# A minibinder against YeeF, substitution by substitution

Target, YeeF from Bacillota (possibly a single domain): MTEGGGVIKGREYSQHAMERMAPNTPQVRAELSRRAEKTAEQLGYKQGTQKYYEFCKKYVDPRNIPPSVIEDAIASTKPVAGKIVGTFVHETADVKVIVNANGKIVTVIPK

Starting minibinder, 68 residues: SERLRRRLVALVERAEALGSRYYPYIVSEHLDQGDFAGAVPDLRRYLRNGGDFDDDDEAAAARRRRRQ

This is the structural model for those sequences.
Amino acid sequence: MTEGGGVIKGREYSQHAMERMAPNTPQVRAELSRRAEKTAEQLGYKQGTQKYYEFCKKYVDPRNIPPSVIEDAIASTKPVAGKIVGTFVHETADVKVIVNANGKIVTVIPK
Amino acid sequence: SERLRRRLVALVERAEALGSRYYPYIVSEHLDQGDFAGAVPDLRRYLRNGGDFDDDDEAAAARRRRRQ
Repeated sequence: MTEGGGVIKGREYSQHAMERMAPNTPQVRAELSRRAEKTAEQLGYKQGTQKYYEFCKKYVDPRNIPPSVIEDAIASTKPVAGKIVGTFVHETADVKVIVNANGKIVTVIPK
Repeated sequence: SERLRRRLVALVERAEALGSRYYPYIVSEHLDQGDFAGAVPDLRRYLRNGGDFDDDDEAAAARRRRRQ
């Protein structure tokens, strides 16, 4: 499981993309939970409160998206301008992939 | 500082109200380095640009419509 984002076959992926791509295993979920709890505590949320719980639930979201699915989406589609200036969207039946102008994967959204 | 943390939390709450699922990763990336100062402008920039990168796009739009 990757921390801090990464590079796969010369393409940069954000930390968010890598965490959502990760397999939904107990080991991955435990690590993502550790990261979520640390961040929630840094924000000042207290364990046992609704805000703490909702933050952690939202963060821990591994979807098991293989890099090949993402690369296929990029290779097989023409990008459409994204909602944020400087981003572009590649969409297939399997996934929506958002990239920046440099080709870095900003986020992936499974269908 | 406590002032920076409060500002960051206010932006986090704004992102939550919009239905964003991306803001936790912006925050986490900075706070892993203890960098509250850097987290604030990045989250502000994200919100200024619409805050829409995740699979909550339709839910966020629906919530905005119900809030008018």

The site on YeeF is mostly helical. It offers hydrophobic and aromatic side chains (Leu43, Phe55, Tyr59), polar ones (Gln15, His16, Thr39, Gln42) and positive charges (Arg20, Lys51, Lys58), with strand and loop residues such as Ile84, Ile98 and Thr107 completing the surface. The starting binder meets it mainly with helices 1 and 2, while helix 3 and the following loop reach the region around target Ile84.

All structures and changes in binding described here come from prediction, and none from experiment. Substitutions are always in the binder, and each mutant is made from and compared with the running best, initially the starting design.

## Helix 3, its loop and the lysine-facing side

Tyr46Leu comes out about level in the prediction. The helix 3 tyrosine only grazes target Ile84, and leucine makes no lasting contact. A few contacts shift elsewhere, but the ring appears to contribute little. The starting design remains the running best.

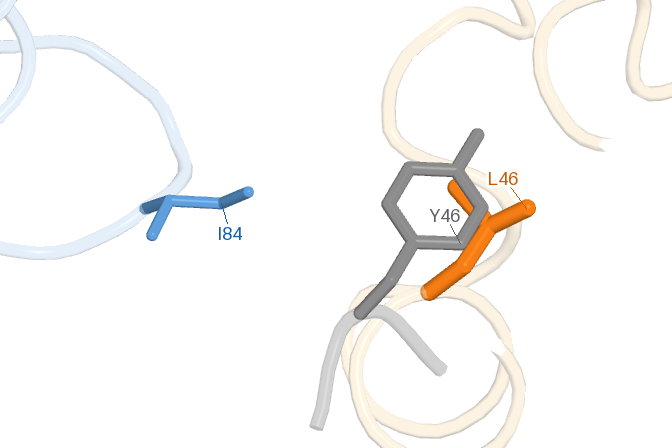
Tyr46Leu beside target Ile84, with the old side chain in gray, the new one in orange and target residues in blue. In every panel, a dashed line is a polar contact in that particular model; the text goes by what most predictions agree on, which may be fewer bonds.

Glu13Ile with Phe53Leu underperforms badly in silico. Glu13, in helix 1, forms a salt bridge with target Lys51, and the loop residue Phe53 rests against target Ile84, Thr87, Ile98, Val106 and Thr107. The mutant cannot be placed reliably on the target. Losing the charge pair or shrinking the aromatic side chain could each be responsible, and neither substitution is kept.

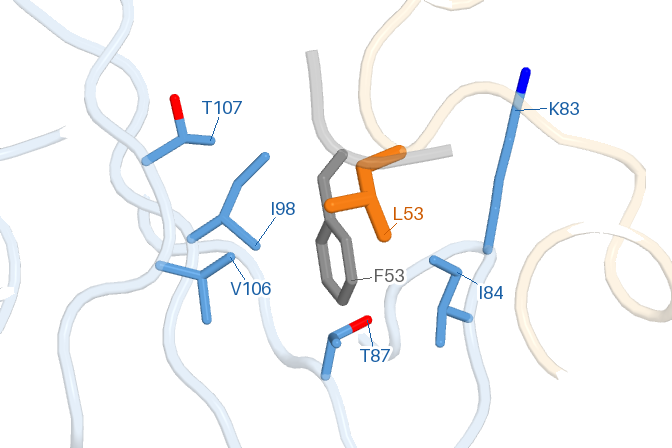
Phe53Leu with target Ile84, Thr87, Ile98, Val106 and Thr107.

Glu13Tyr, Ser28Asp and Phe53Gln together also come out far behind in the prediction, with no dependable binding geometry. The bridge to target Lys51 is again removed, and position 53 turns polar against a largely hydrophobic patch. In helix 2, Ser28, which hydrogen-bonds to target Tyr59, gives way to a charge that may be costly to bury. These effects cannot be separated.

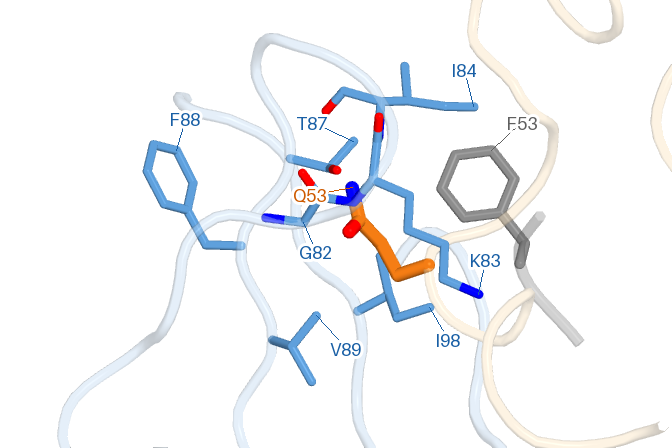
Phe53Gln near target Ile84, Thr87 and Ile98, with the mutant overlaid on the earlier pose.

The mutant carrying Glu13Val, Ser20Asn and Pro24Glu underperforms by a wide margin in silico, and its placement is uncertain. The loop residue Ser20 hydrogen-bonds to target Lys58 through its backbone, while Pro24, early in helix 2, lies against target Phe55, Lys58 and Tyr59. Glutamate plausibly suits those aromatic rings poorly. Every mutant that has lost the acid at position 13 has dropped, though always with other substitutions present.

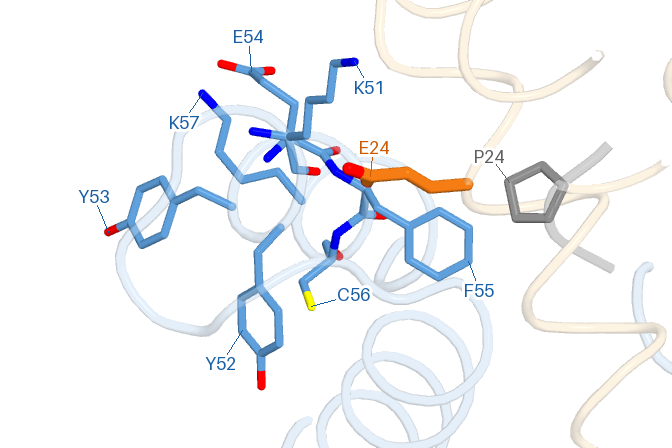
Pro24Glu near target Lys51, Glu54 and Phe55, with the mutant superposed on the earlier pose.

## Helix 2 and its surroundings

Glu13Asp with Asp32Gln outperforms the starting design in silico. The shorter acid at position 13 keeps the salt bridge with target Lys51. In helix 2, Asp32 sits near the like charge of target Glu3, whereas Gln32 is neutral and hydrogen-bonds to target Gln15. Binder Glu58 also gains a salt bridge with target Arg63. Trading repulsion for a hydrogen bond is a reasonable explanation, although neither substitution is tried alone. Both enter the running best.

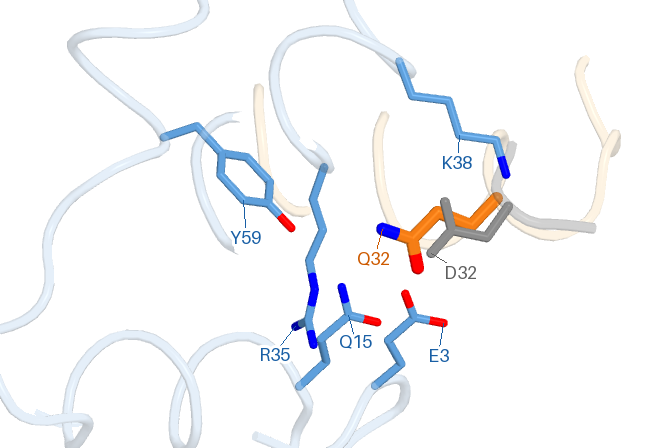
Asp32Gln with target Glu3, Gln15 and Arg35.

Leu31Tyr with Glu58Trp falls far behind in the prediction and yields no trustworthy pose. Leu31, in helix 2, nestles against target Gln42 and Leu43 and makes a backbone hydrogen bond to Gln42. Tyrosine may be too large there, while tryptophan in helix 4 gives up the bridge to target Arg63.

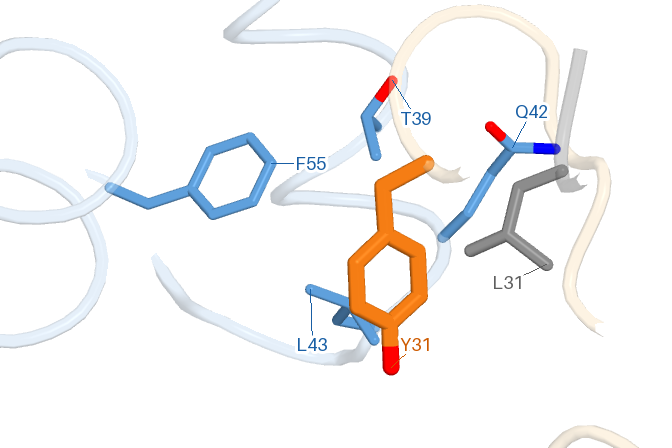
Leu31Tyr among target Thr39, Gln42, Leu43 and Phe55, with the mutant overlaid on the earlier pose.

Glu29Gln, on its own, underperforms heavily in silico. Glu29 in helix 2 has no persistent contact with the target, yet the mutant cannot be positioned with confidence. The contacts do not explain this result, and the running best keeps its glutamate.

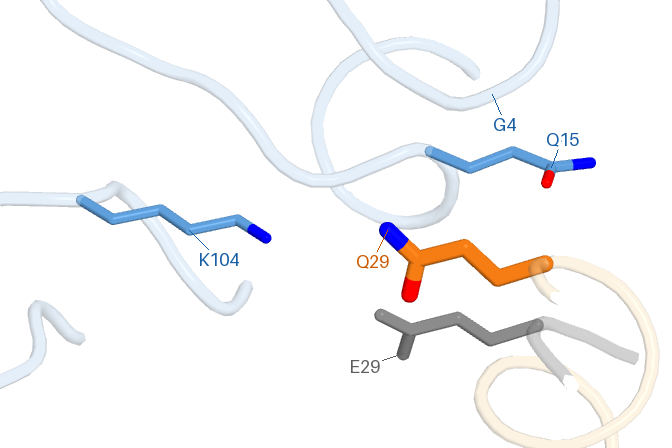
Glu29Gln with target Gly4, Gln15 and Lys104.

Ser28Val comes out ahead in the prediction. Serine touches target Thr39 and Tyr59 and hydrogen-bonds to the latter. Valine gives up that bond, keeps both neighbors and also reaches target Phe55, as binder Val27 now does too. A small hydrophobic side chain seems to fill this partly aromatic surface better than a hydroxyl, which would also fit the drop in the Asp28 mutant. This single substitution is carried forward.

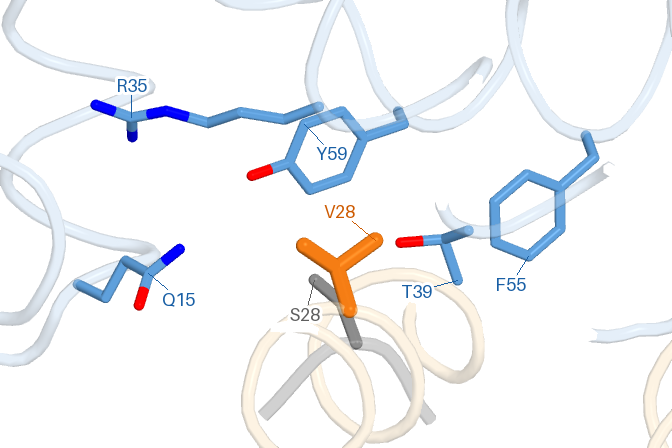
Ser28Val with target Thr39, Phe55 and Tyr59.

Combining Arg5Trp, Ser20Ala and Gln32Lys puts the design far behind in the prediction, without a reliable pose. Arg5 in helix 1 lies along target Leu43 and hydrogen-bonds to its backbone, an arrangement that a rigid indole may not reproduce. Gln32 bonds to target Gln15 and touches target Arg35, so lysine could bring like charges together. Alanine could in principle keep the backbone bond from position 20 to target Lys58, but its effect is not isolated.

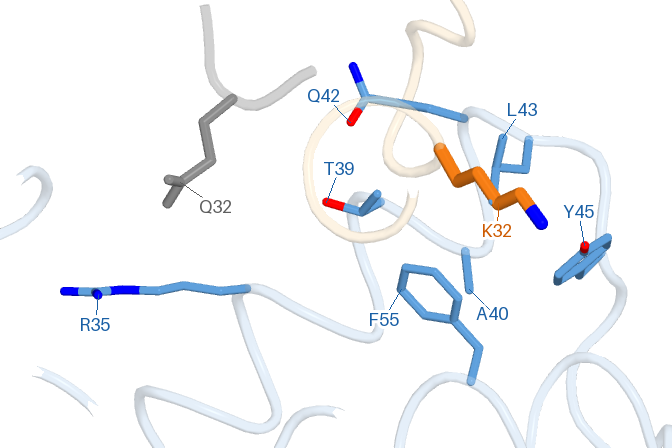
Gln32Lys with target Arg35, Thr39 and Gln42, with the mutant superposed on the earlier pose.

Tyr22Glu, Glu29Gln and Asp55Tyr jointly outperform the running best in silico, and all three are retained. At the start of helix 2, Tyr22 simply leans on target His16, whereas Glu22 hydrogen-bonds to it and forms a salt bridge with target Arg20. The loop residue Asp55 engages those same residues and target Thr107 before the change, but Tyr55 has no stable contact. The acidic role thus appears to pass from the loop to the helix.

Gln29 now rests on target Gln15, which Glu29 only brushes. Since Glu29Gln alone drops sharply, its effect evidently depends on context. Elsewhere, binder Val9 gains target Tyr45, and binder Tyr25 gains target Glu19 while losing a hydrogen bond to the target Lys58 backbone. Binder Phe53 leaves target Ile98 and Val106. No one substitution can be credited with the gain.

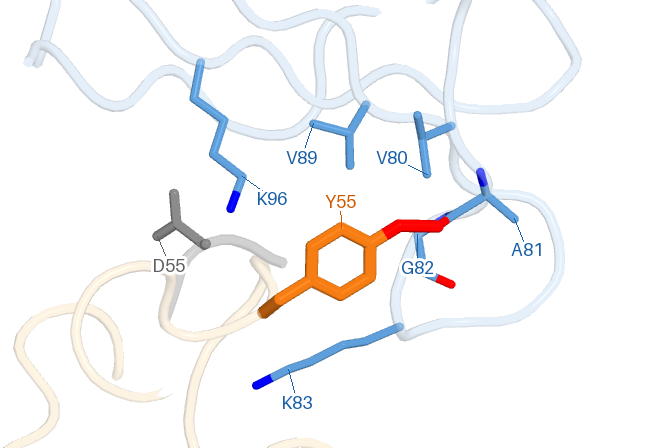
Asp55Tyr with target Lys83, Val89 and Lys96, with the previous binder overlaid on the new pose.

## Around target Leu43, Phe55 and Tyr59

Leu8Phe underperforms severely in silico. Leu8 in helix 1 sits against target Leu43, and the phenylalanine mutant has no credible placement. Because both side chains are hydrophobic, shape is the likelier issue: a broad ring may crowd the interface or disturb the binder's own helix packing.

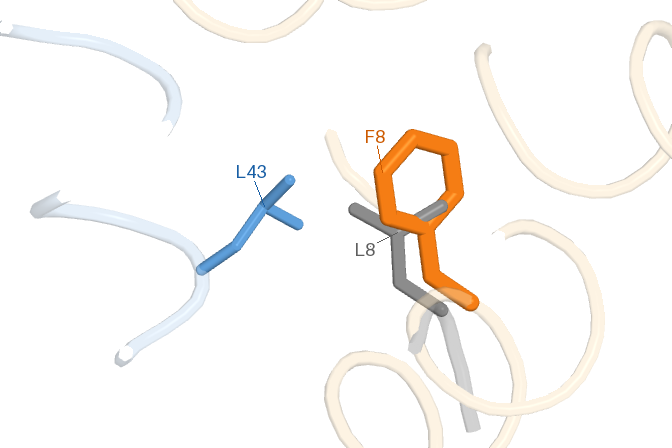
Leu8Phe beside target Leu43, with the mutant overlaid on the earlier pose.

With Val27Asn, the design comes out far behind in the prediction and its pose becomes uncertain. Val27 in helix 2 fits against target Thr39, Leu43 and Phe55. Asparagine is similar in size, but its amide would probably find few hydrogen-bonding partners in this mostly nonpolar setting. The valine stays.

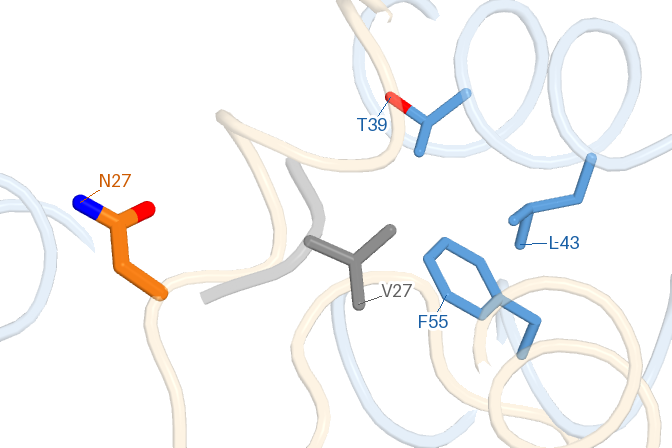
Val27Asn among target Thr39, Leu43 and Phe55, with the mutant superposed on the earlier pose.

Pro24Met with Asp54Glu underperforms by a large margin in silico. Methionine keeps proline's contacts with target Phe55 and Tyr59 and adds target His16 and Lys58, while loop position 54 only skims the area of target Lys83 with either acid. New contacts appear elsewhere, including a hydrogen bond from binder Asp13 to target Tyr45. However, binder Ser20 loses its bond to target Lys58, binder Glu22 its bond to target His16, and binder Tyr23 its contact with target Phe55. Replacing the compact, rigid proline may unsettle the start of helix 2, though the pair is not separated.

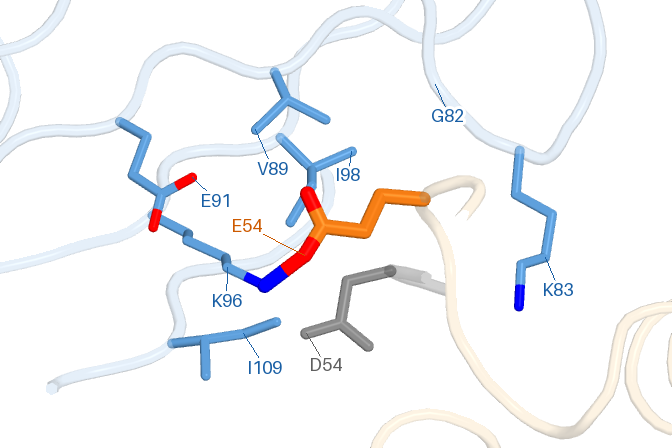
Asp54Glu with target Lys83, Lys96 and Ile98.

Arg5Tyr, Leu31Met and Asn49Val together land far behind in the prediction, with no convincing pose. Arg5 and Leu31 both touch target Leu43, and Leu31 also meets target Thr39 and Gln42. Asn49 in helix 3 rests on target Ile84. Losing arginine's hydrogen bond, making position 31 more flexible or putting a branched residue into helix 3 could each contribute.

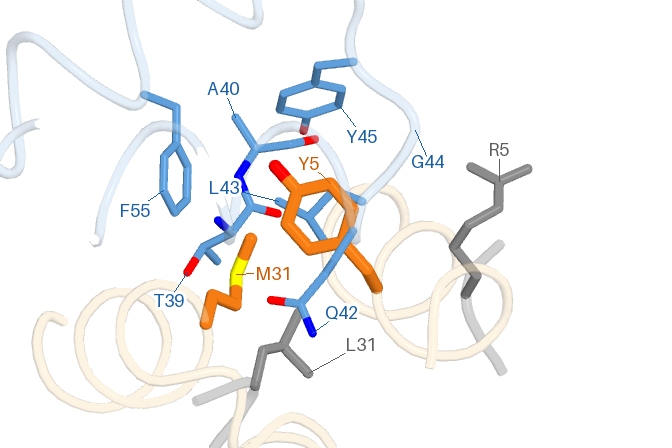
Leu31Met and Arg5Tyr around target Thr39, Gln42 and Leu43, with the mutant overlaid on the earlier pose.

## The Lys58 side and the periphery

Glu16Lys strongly underperforms in silico. Glu16 in helix 1 lies against target Lys58 and forms a salt bridge with it. The mutant has no dependable pose, probably because the reversal replaces an attraction with repulsion between lysines.

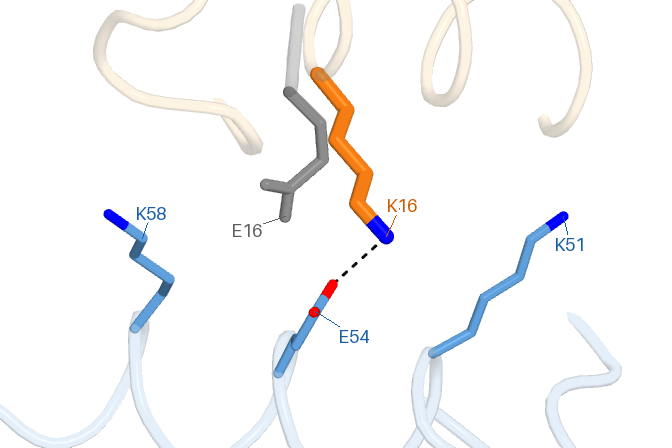
Glu16Lys with target Lys51, Glu54 and Lys58.

Tyr23Phe with Tyr25Asp comes out far behind in the prediction and cannot be placed reliably. In helix 2, Tyr23 touches target Phe55, and Tyr25 spreads over target His16, Glu19 and Tyr59 while hydrogen-bonding to the Tyr59 backbone. Phenylalanine removes only a hydroxyl, whereas aspartate removes a ring and brings a negative charge toward target Glu19. Position 25 is the likelier cause, but that is an inference.

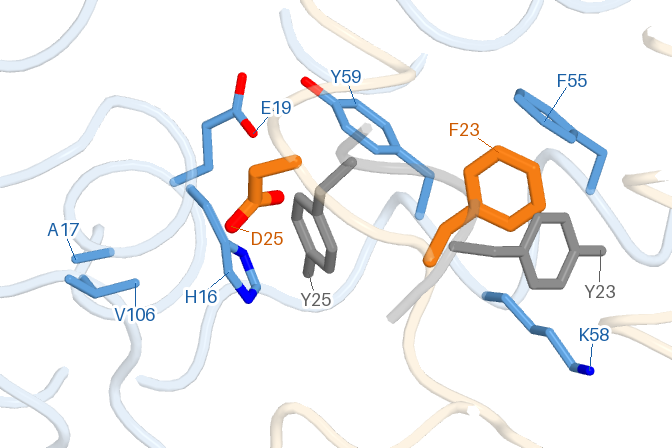
Tyr25Asp and Tyr23Phe with target His16, Glu19, Phe55 and Tyr59, with the mutant superposed on the earlier pose.

Glu16Gln with Tyr25Leu underperforms greatly in silico. Gln16 loses the salt bridge to target Lys58 and makes only glancing contacts with target Tyr45, Lys51, Glu54 and Phe55. Leu25 still touches target His16 and Tyr59 and makes a backbone hydrogen bond to His16, but it loses target Glu19 and the bond to the Tyr59 backbone. Keeping the shape at position 16 and some hydrophobic bulk at 25 seems insufficient, although either loss could dominate.

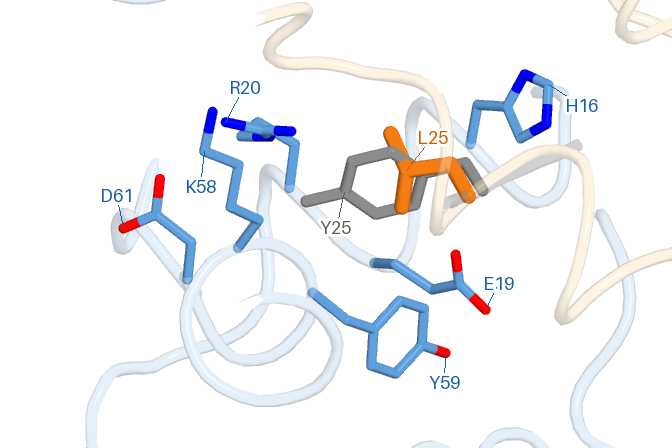
Tyr25Leu with target His16, Glu19 and Tyr59.

Leu8Ala with Asp56Gly ends up far behind in the prediction, with its placement unresolved. Alanine probably cannot reach target Leu43 as leucine does. Asp56 has no consistent target contact, but glycine could loosen its loop. Taken with Leu8Phe, the result suggests a narrow size preference at position 8.

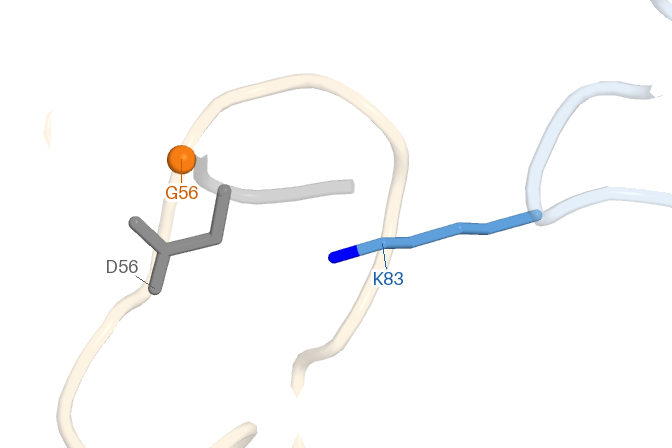
Asp56Gly with target Lys83.

## The resulting interface

The overall best design carries Glu13Asp, Tyr22Glu, Ser28Val, Glu29Gln, Asp32Gln and Asp55Tyr. It far outperforms the starting design in silico, and its interface is predicted with confidence.

Final sequence: SERLRRRLVALVDRAEALGSREYPYIVVQHLQQGDFAGAVPDLRRYLRNGGDFDYDDEAAAARRRRRQ

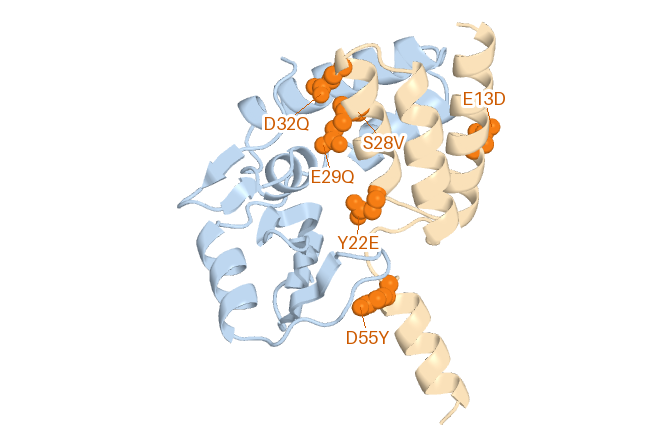
The final complex, with the target in pale blue, the binder in pale orange and side chains that differ from the start as orange spheres.

The predictions favor a closely fitted hydrophobic center over target Thr39, Leu43, Phe55 and Tyr59, built from binder Leu8, Val9, Pro24, Val27, Val28 and Leu31. Single substitutions support leucine at 8 and valine at 27 and 28 most directly. Binder Tyr23 and Tyr25 add aromatic packing, and Arg5 bonds to the target Leu43 backbone, though the evidence for these comes from combined substitutions.

Around that center, the predictions favor complementary charges: binder Asp13 with target Lys51, Glu16 with target Lys58, Glu22 with target Arg20 and His16, and Arg21 with target Asp61. Neutral glutamines at binder positions 29 and 32 face target Gln15, with Gln29 favored only alongside other substitutions. The loop around binder Phe53 seems less central, as it makes no steady contact in the final model.

The changes to avoid, by these predictions, are polar or charged side chains in the hydrophobic center, bulkier replacements for its leucines and proline, and removal or reversal of the acids facing the target's lysines.